Scientist: A helix on our target, a substrate-binding domain-containing protein from an unclassified Variovorax, presents an arginine that meets two acidic and two aromatic side chains of the starting nanobody.

The target is: MTTTIRGISSMASRTLLADLVEAFSKRSGVPVSFVSVGGVDAARRIDEGERFDLAVLDSKAIDKLIANGKLDGSGKADLFRSDVGVAVRVGAGQPNIATAEALRSAVLGADRIGYSTGPSGVELMALFEHWGIAAEVKGRLVQASPGVPVGTLLVSGAATLGFQQMSEMIGIQGIQLIGPMPPEARITTVFSAAPLAGGQQPAAVGDLIRFLASADATDAKRRHGMAAV

The starting binder is: QVQLQESGGGLVQPGGSLRLSCAASGTDFRLYYMGWYRQAPGKERELVASIFGDDPIAYAESVEGRFTISRDNVKNTLYLQMNSLKPEDTAMYYCRDFFEESWGQGTQVTVSS

The two are predicted to dock like this:
Amino acid sequence: MTTTIRGISSMASRTLLADLVEAFSKRSGVPVSFVSVGGVDAARRIDEGERFDLAVLDSKAIDKLIANGKLDGSGKADLFRSDVGVAVRVGAGQPNIATAEALRSAVLGADRIGYSTGPSGVELMALFEHWGIAAEVKGRLVQASPGVPVGTLLVSGAATLGFQQMSEMIGIQGIQLIGPMPPEARITTVFSAAPLAGGQQPAAVGDLIRFLASADATDAKRRHGMAAV
Amino acid sequence: QVQLQESGGGLVQPGGSLRLSCAASGTDFRLYYMGWYRQAPGKERELVASIFGDDPIAYAESVEGRFTISRDNVKNTLYLQMNSLKPEDTAMYYCRDFFEESWGQGTQVTVSS
């Protein structure tokens, strides 16, 4: 009898992991189940002692949990990355975002700028400070409530230019995802896996992590708006 | 590494057409987010068109209705069909895989009489 591998992950990777674990289970015969929650909540539940076999979270959260003795650092692997993208409502004019200067100009010209809570939103605000435009655009910022996709703000017209991880915007009807932020202003989250410390299934968890990091997972990652690392 | 090779550029009269190609090499190329960019001398590089899967996502206003982005997943090739060309379309054209840091070397399009 094969014991189910139980994982915890952030919402950003939920649909990708569902596809990948299904593929893994089919080829290996090992059942896998993931609980996906907000990344801060996932990290907190692990830090407070909730038991899983592995975690898939942003790499910084994984490192912190390793440092706290909750995850096994020897089993850590980088799996995929998600880049922040830029979007508008279908039918809206599309600004040039090909260079940092062009994107800066697009931000200055936007009526209402949608962004998310969490690390990607924090990094976006830091970028506006770096560009010296934070004060000018402050009155035009529209932060999506937790759990509300930025694409929803674009569809409703509450925002006219939107920023969020591309994996969160793919599939939202009524928006045009123009592309990632330019290389000079790229905001990227790397997602990593690590086993929980003291786990009871180290070989099976190791096999799963190797699959998630393997070339066999590349197409699924790209279909879900992520890149292999 | 993904290596990208643009082709199909050339000299064409105003109102003419060209089809640009972007071939991937050195990997199992599967294009989910790709874009065509252009840069005229002395100008900033600009995004011309982007595609997700087989569905075009975005076009620059200056090319909308005249340019069509598409791809062939069997040939691992991205295309830009450029119709009703104008002198303002004169530029070096580049393709890019949004999830990689790779750029092609570009292909020159020159529109003049």

Colleague: That is target Arg222. All the structures and outcomes here are computed predictions, untested by experiment. Each variant is compared with the working design, the best so far, and only improvements carry forward.

Scientist: Binder Arg30, in CDR1, grazes target Asp219 and Arg222. Does mutating arginine 30 to tryptophan make predicted binding worse?

Colleague: Yes, worse. The binder has no reliable placement, perhaps because a bulky ring suits this charged edge poorly.

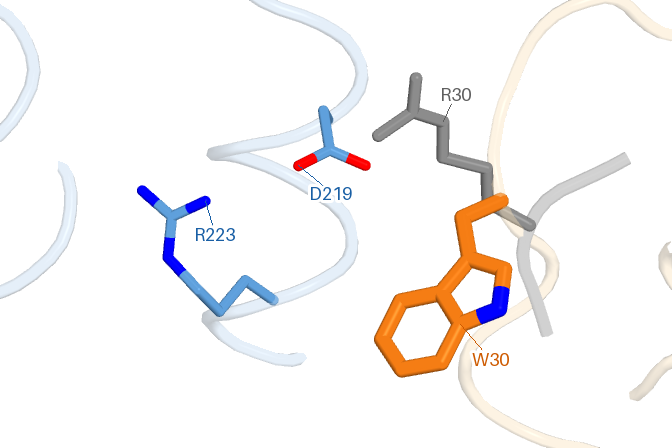
Arginine 30 to tryptophan near target Asp219 and Arg223, with the old side chain gray, the new orange and target residues blue. Dashes in these pictures mark polar contacts in a single prediction; the text goes by what most predictions agree on, which may be fewer bonds.

Scientist: In CDR2, Ser50 hydrogen-bonds to the backbone of target Ile178. With serine 50 to lysine, is modelled binding stronger or weaker?

Colleague: Much weaker, with no convincing pose. A long, charged chain probably cannot fit where the small hydroxyl meets the strand.

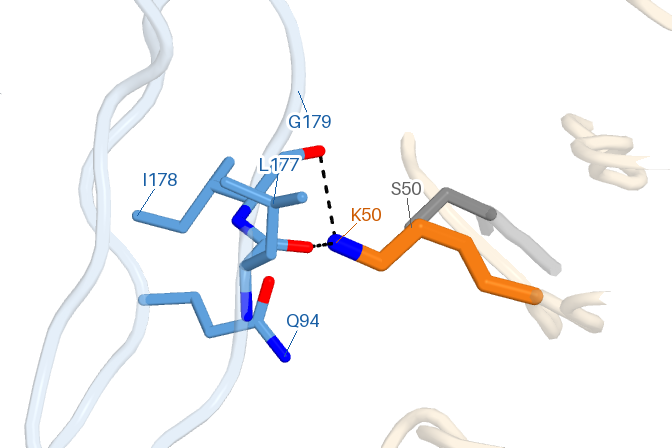
Serine 50 to lysine near target Leu177, Ile178 and Gly179.

Scientist: Asp97, in CDR3, forms a salt bridge with target Arg222. Would aspartate 97 to leucine make the complex more or less stable?

Colleague: Far less stable in the prediction, and the pose is uncertain. Leucine has a similar branched shape, which points to the lost charge.

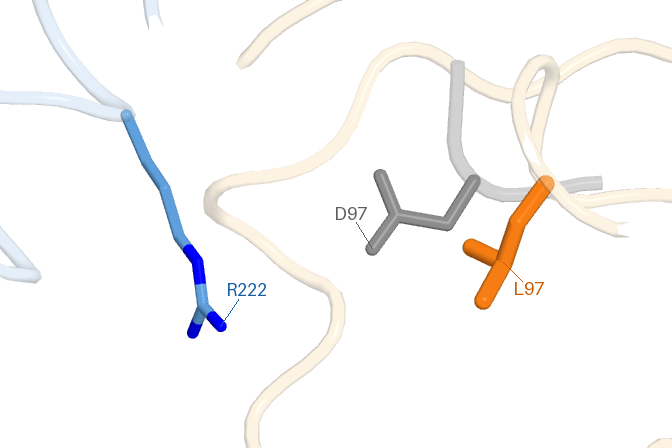
Aspartate 97 to leucine near target Arg222.

Scientist: At that same salt bridge, is aspartate 97 to tryptophan expected to bind worse than the working design?

Colleague: Yes, far worse, without a dependable pose. An aromatic ring can stack against arginine, but apparently cannot replace the carboxylate here.

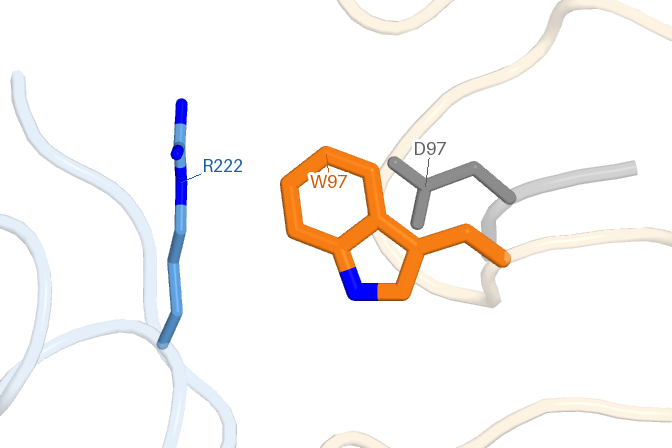
Aspartate 97 to tryptophan near target Arg222.

Scientist: Phe52, in CDR2, rests against target Ile170. Is predicted binding stronger or weaker with phenylalanine 52 to tyrosine?

Colleague: Neither; about equal, so phenylalanine stays. Tyrosine keeps that contact and adds a hydrogen bond to the backbone of target Arg223, which may only repay the cost of taking its hydroxyl out of water.

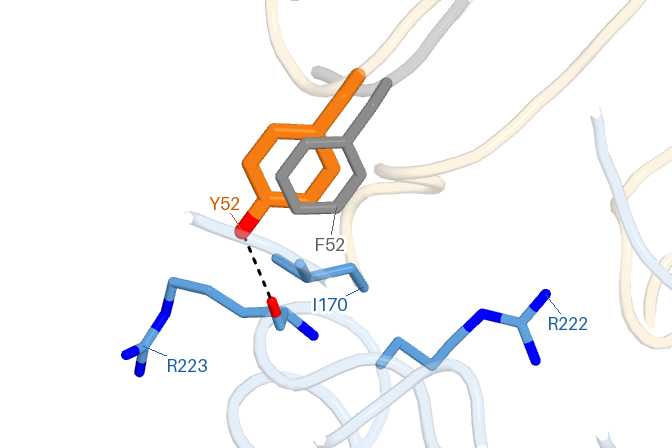
Phenylalanine 52 to tyrosine near target Ile170 and Arg223.

Scientist: Tyr33, in CDR1, lies against target Met166, Ile170 and Leu177. Would tyrosine 33 to arginine give a more or less stable complex?

Colleague: Far less stable, as modelled. No clear arrangement emerges, likely because this hydrophobic patch offers a positive charge no partner.

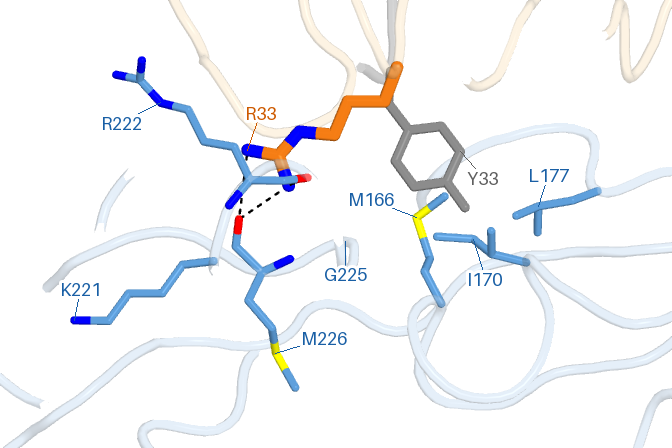
Tyrosine 33 to arginine near target Met166, Ile170 and Leu177.

Scientist: Aspartate 97 to tyrosine puts a phenol in place of the acid paired with target Arg222. Is computed binding worse?

Colleague: Yes, far worse, and the binder cannot be placed reliably. Three uncharged replacements now suggest that the ion pair matters.

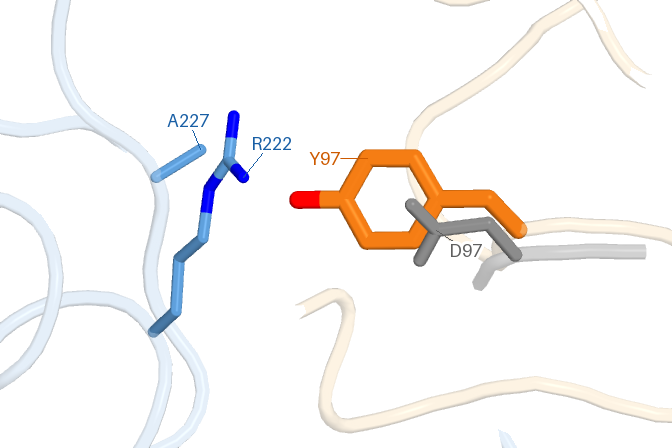
Aspartate 97 to tyrosine near target Arg222 and Ala227.

Scientist: Phe99, in CDR3, makes a backbone hydrogen bond to target Arg81 and nestles against Met166, Arg222, Gly225, Met226 and Ala227. Does phenylalanine 99 to leucine mean stronger or weaker binding?

Colleague: Stronger, by prediction, so it joins the working design. Leucine keeps the hydrogen bond and touches target Arg222, Gly225 and Met226, while binder Arg96 comes off target Pro183. The smaller hydrophobic side chain may fit more comfortably, though the contacts alone don't explain the gain.

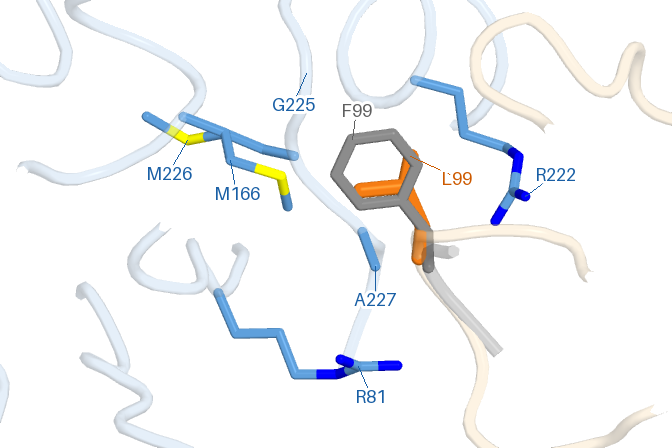
Phenylalanine 99 to leucine near target Arg81, Arg222, Gly225 and Met226.

Scientist: Binder Arg30 now has a salt bridge to target Asp219 and a backbone hydrogen bond to Arg222, with the like-charged Arg223 nearby. Would arginine 30 to lysine make the modelled complex more or less stable?

Colleague: About equally stable, so arginine stays. Lysine keeps only the backbone bond; losing both an attraction and a repulsion may cancel out. Binder Tyr33 and Ile57 gain hydrogen bonds to the target strand, and Tyr33 leaves target Ile170.

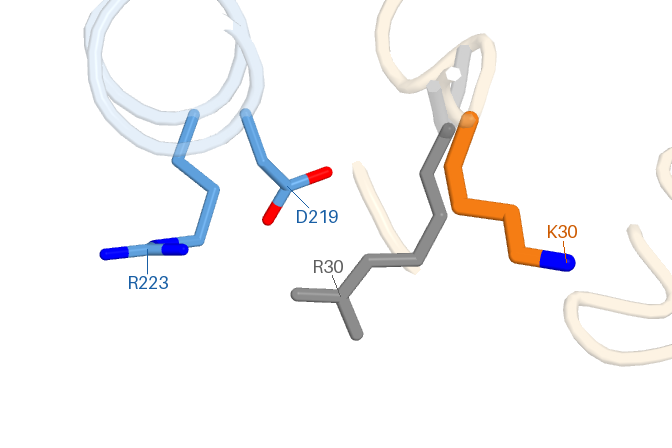
Arginine 30 to lysine near target Asp219 and Arg223.

Scientist: Binder Leu99 sits against target Arg222, Gly225 and Met226. Is the leucine 99 to aspartate variant predicted to bind worse?

Colleague: Yes, far worse, with no trustworthy pose. Despite the nearby arginines, burying a carboxylate here probably costs too much.

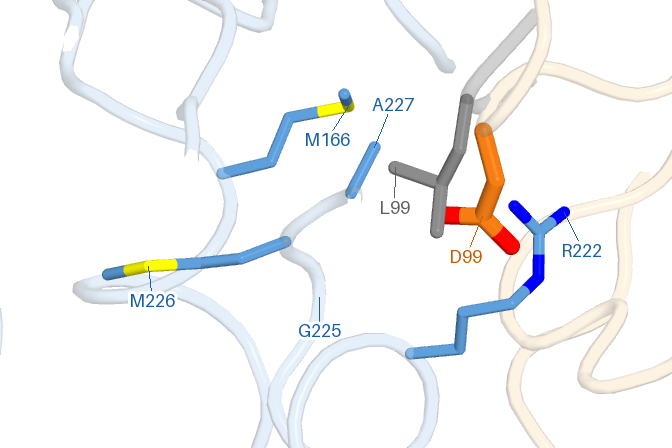
Leucine 99 to aspartate, laid onto the earlier design's pose, near target Arg222, Gly225 and Met226.

Scientist: Arg96, in CDR3, only brushes target Pro180 and Met181. With arginine 96 to serine, is expected binding stronger or weaker?

Colleague: Stronger, and the mutation is kept. Serine makes no lasting target contact. Binder Tyr33 trades target Ile170 for a hydrogen bond to the Leu177 backbone, binder Leu47 regains a backbone bond to target Asn96, and binder Glu44 meets target Glu101. Removing a large, unpaired charge may let the surrounding surface settle.

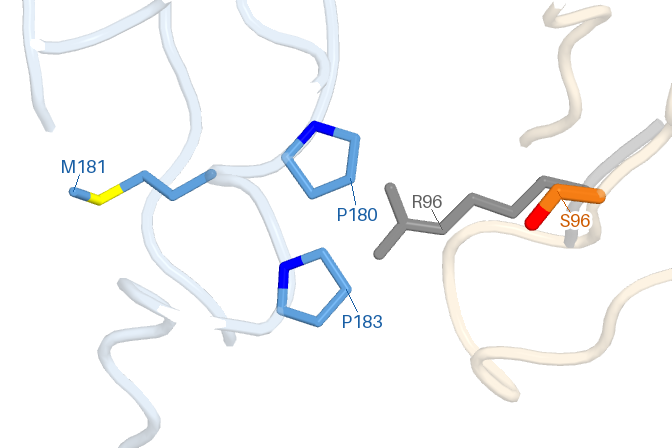
Arginine 96 to serine near target Pro180, Met181 and Pro183.

Scientist: Binder Leu99 still touches target Arg222, Gly225 and Met226. Would leucine 99 to tryptophan leave the complex more or less stable?

Colleague: Far less stable, the prediction says, and the pose is unresolved. Since leucine also outdoes phenylalanine, space here seems limited.

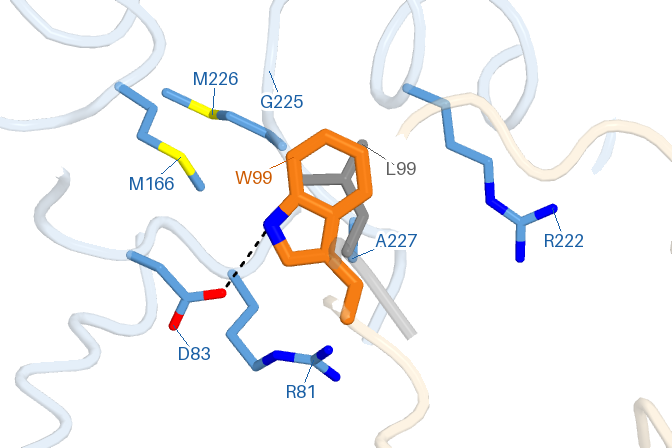
Leucine 99 to tryptophan near target Arg81, Arg222, Gly225 and Met226.

Scientist: Tyr59, in CDR2, just reaches target Gln94. Does tyrosine 59 to glutamine make modelled binding worse?

Colleague: Yes, worse. Glutamine makes a backbone hydrogen bond to Gln94, but binder Leu47 loses target Asn96 and Ile97, and binder Glu44 loses target Glu101. The ring may help support the neighbouring framework.

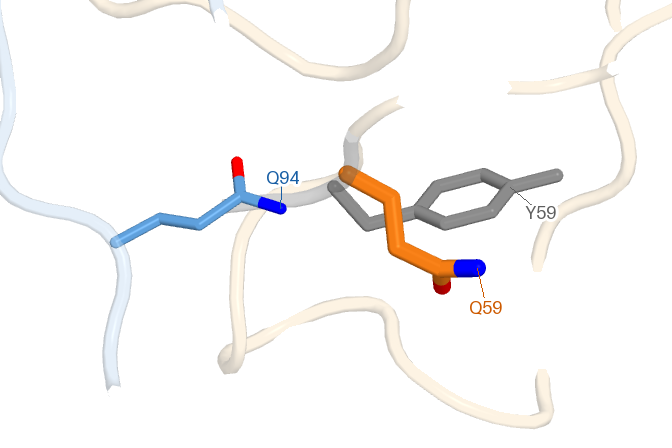
Tyrosine 59 to glutamine near target Gln94.

Scientist: At that same light contact, what about tyrosine 59 to phenylalanine: stronger or weaker?

Colleague: Neither; predicted binding is about equal, and tyrosine stays. The same backbone bond appears and the same Leu47 contacts go, while binder Glu44 sits near the like-charged target Glu101. So the Leu47 losses alone can't explain glutamine's result, and the ring seems more useful than the hydroxyl.

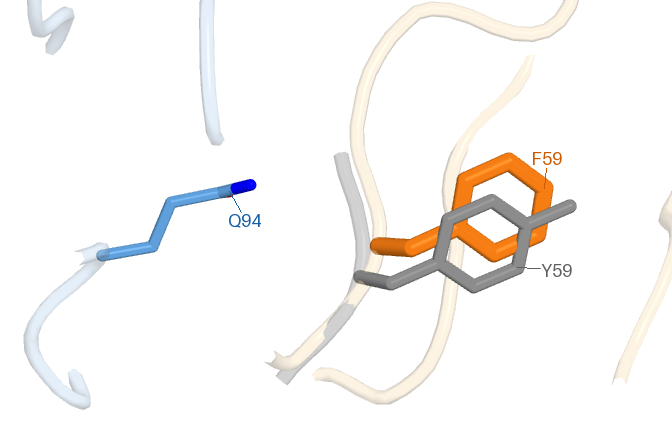
Tyrosine 59 to phenylalanine near target Gln94.

Scientist: Binder Phe52 now leans on target Ile170 and Arg223. Would phenylalanine 52 to asparagine make the computed complex more or less stable?

Colleague: Less stable. Asparagine finds no consistent partner, and binder Tyr33 shifts from target Met166 and Leu177 to Ile170 and the Arg223 backbone. A small polar group probably leaves hydrophobic surface uncovered.

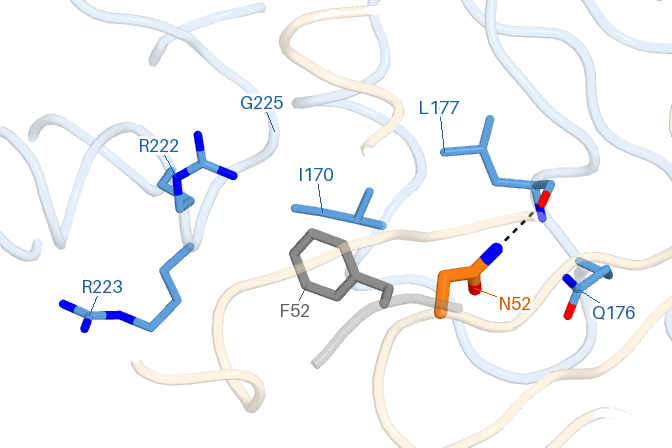
Phenylalanine 52 to asparagine near target Ile170, Leu177 and Arg223.

Scientist: Phenylalanine 52 to glycine takes the side chain away from those same contacts. Is predicted binding worse?

Colleague: Yes, worse. Glycine holds no steady contact, binder Tyr33 again turns toward target Ile170 and Arg223, and binder Ser50 loses its bond to target Ile178. That too suggests a need for the ring.

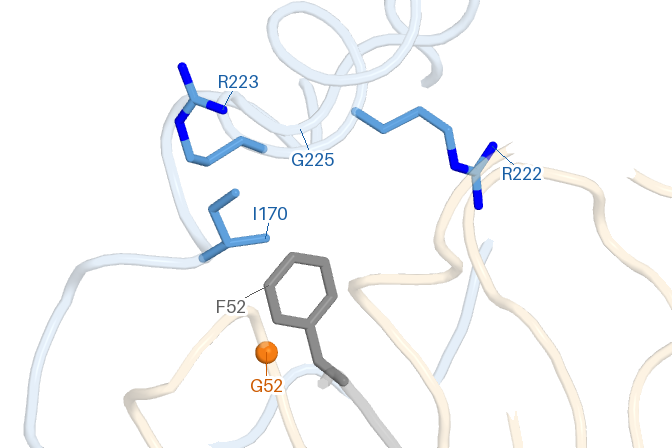
Phenylalanine 52 to glycine near target Ile170 and Arg223.

Scientist: Ile57, in CDR2, lies against target Leu177. Is binding stronger or weaker with isoleucine 57 to threonine?

Colleague: Much stronger in the prediction, and it is kept. Threonine makes a backbone hydrogen bond to target Gln176, while binder Tyr33 moves from target Met166 and Leu177 to Ile170 and Arg223. A smaller, polar, still beta-branched residue may suit the strand's edge. But isoleucine makes that bond in the starting design, and similar Tyr33 shifts accompany poorer variants, so neither change explains the gain alone.

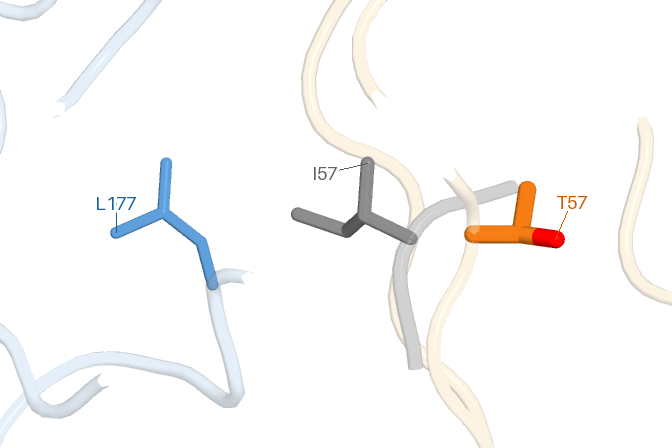
Isoleucine 57 to threonine near target Leu177.

Scientist: Which design comes out best overall?

Colleague: The one combining phenylalanine 99 to leucine, arginine 96 to serine and isoleucine 57 to threonine. It is predicted to bind far better than the start, with a confidently modelled interface.

Its sequence is: QVQLQESGGGLVQPGGSLRLSCAASGTDFRLYYMGWYRQAPGKERELVASIFGDDPTAYAESVEGRFTISRDNVKNTLYLQMNSLKPEDTAMYYCSDFLEESWGQGTQVTVSS

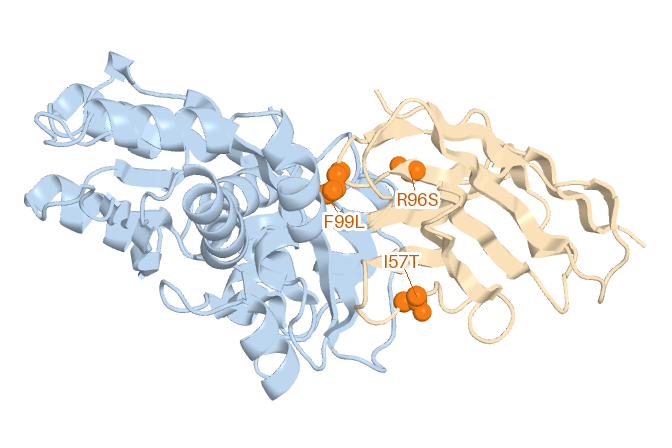
The final complex, with the target pale blue, the binder pale orange and the mutated side chains as orange spheres.

Scientist: So what does this target want from a binder?

Colleague: The predictions favor acidic partners for target Arg222: binder Asp97, joined by Glu100. Beside them, position 99 prefers a medium hydrophobic side chain such as leucine. Aromatic rings at binder 33 and 52 cover the patch around target Met166, Ile170 and Leu177, and a ring is favored at 59 too. Small polar residues, binder Ser50 and Thr57, suit the target strand from Gln176 to Ile178, and serine is preferred to arginine at binder 96.

In the binder, the predictions argue against removing the charge at 97, putting lysine at 50, arginine at 33 or aspartate at 99, adding tryptophan at 30 or 99, and giving up the rings at 52 and 59.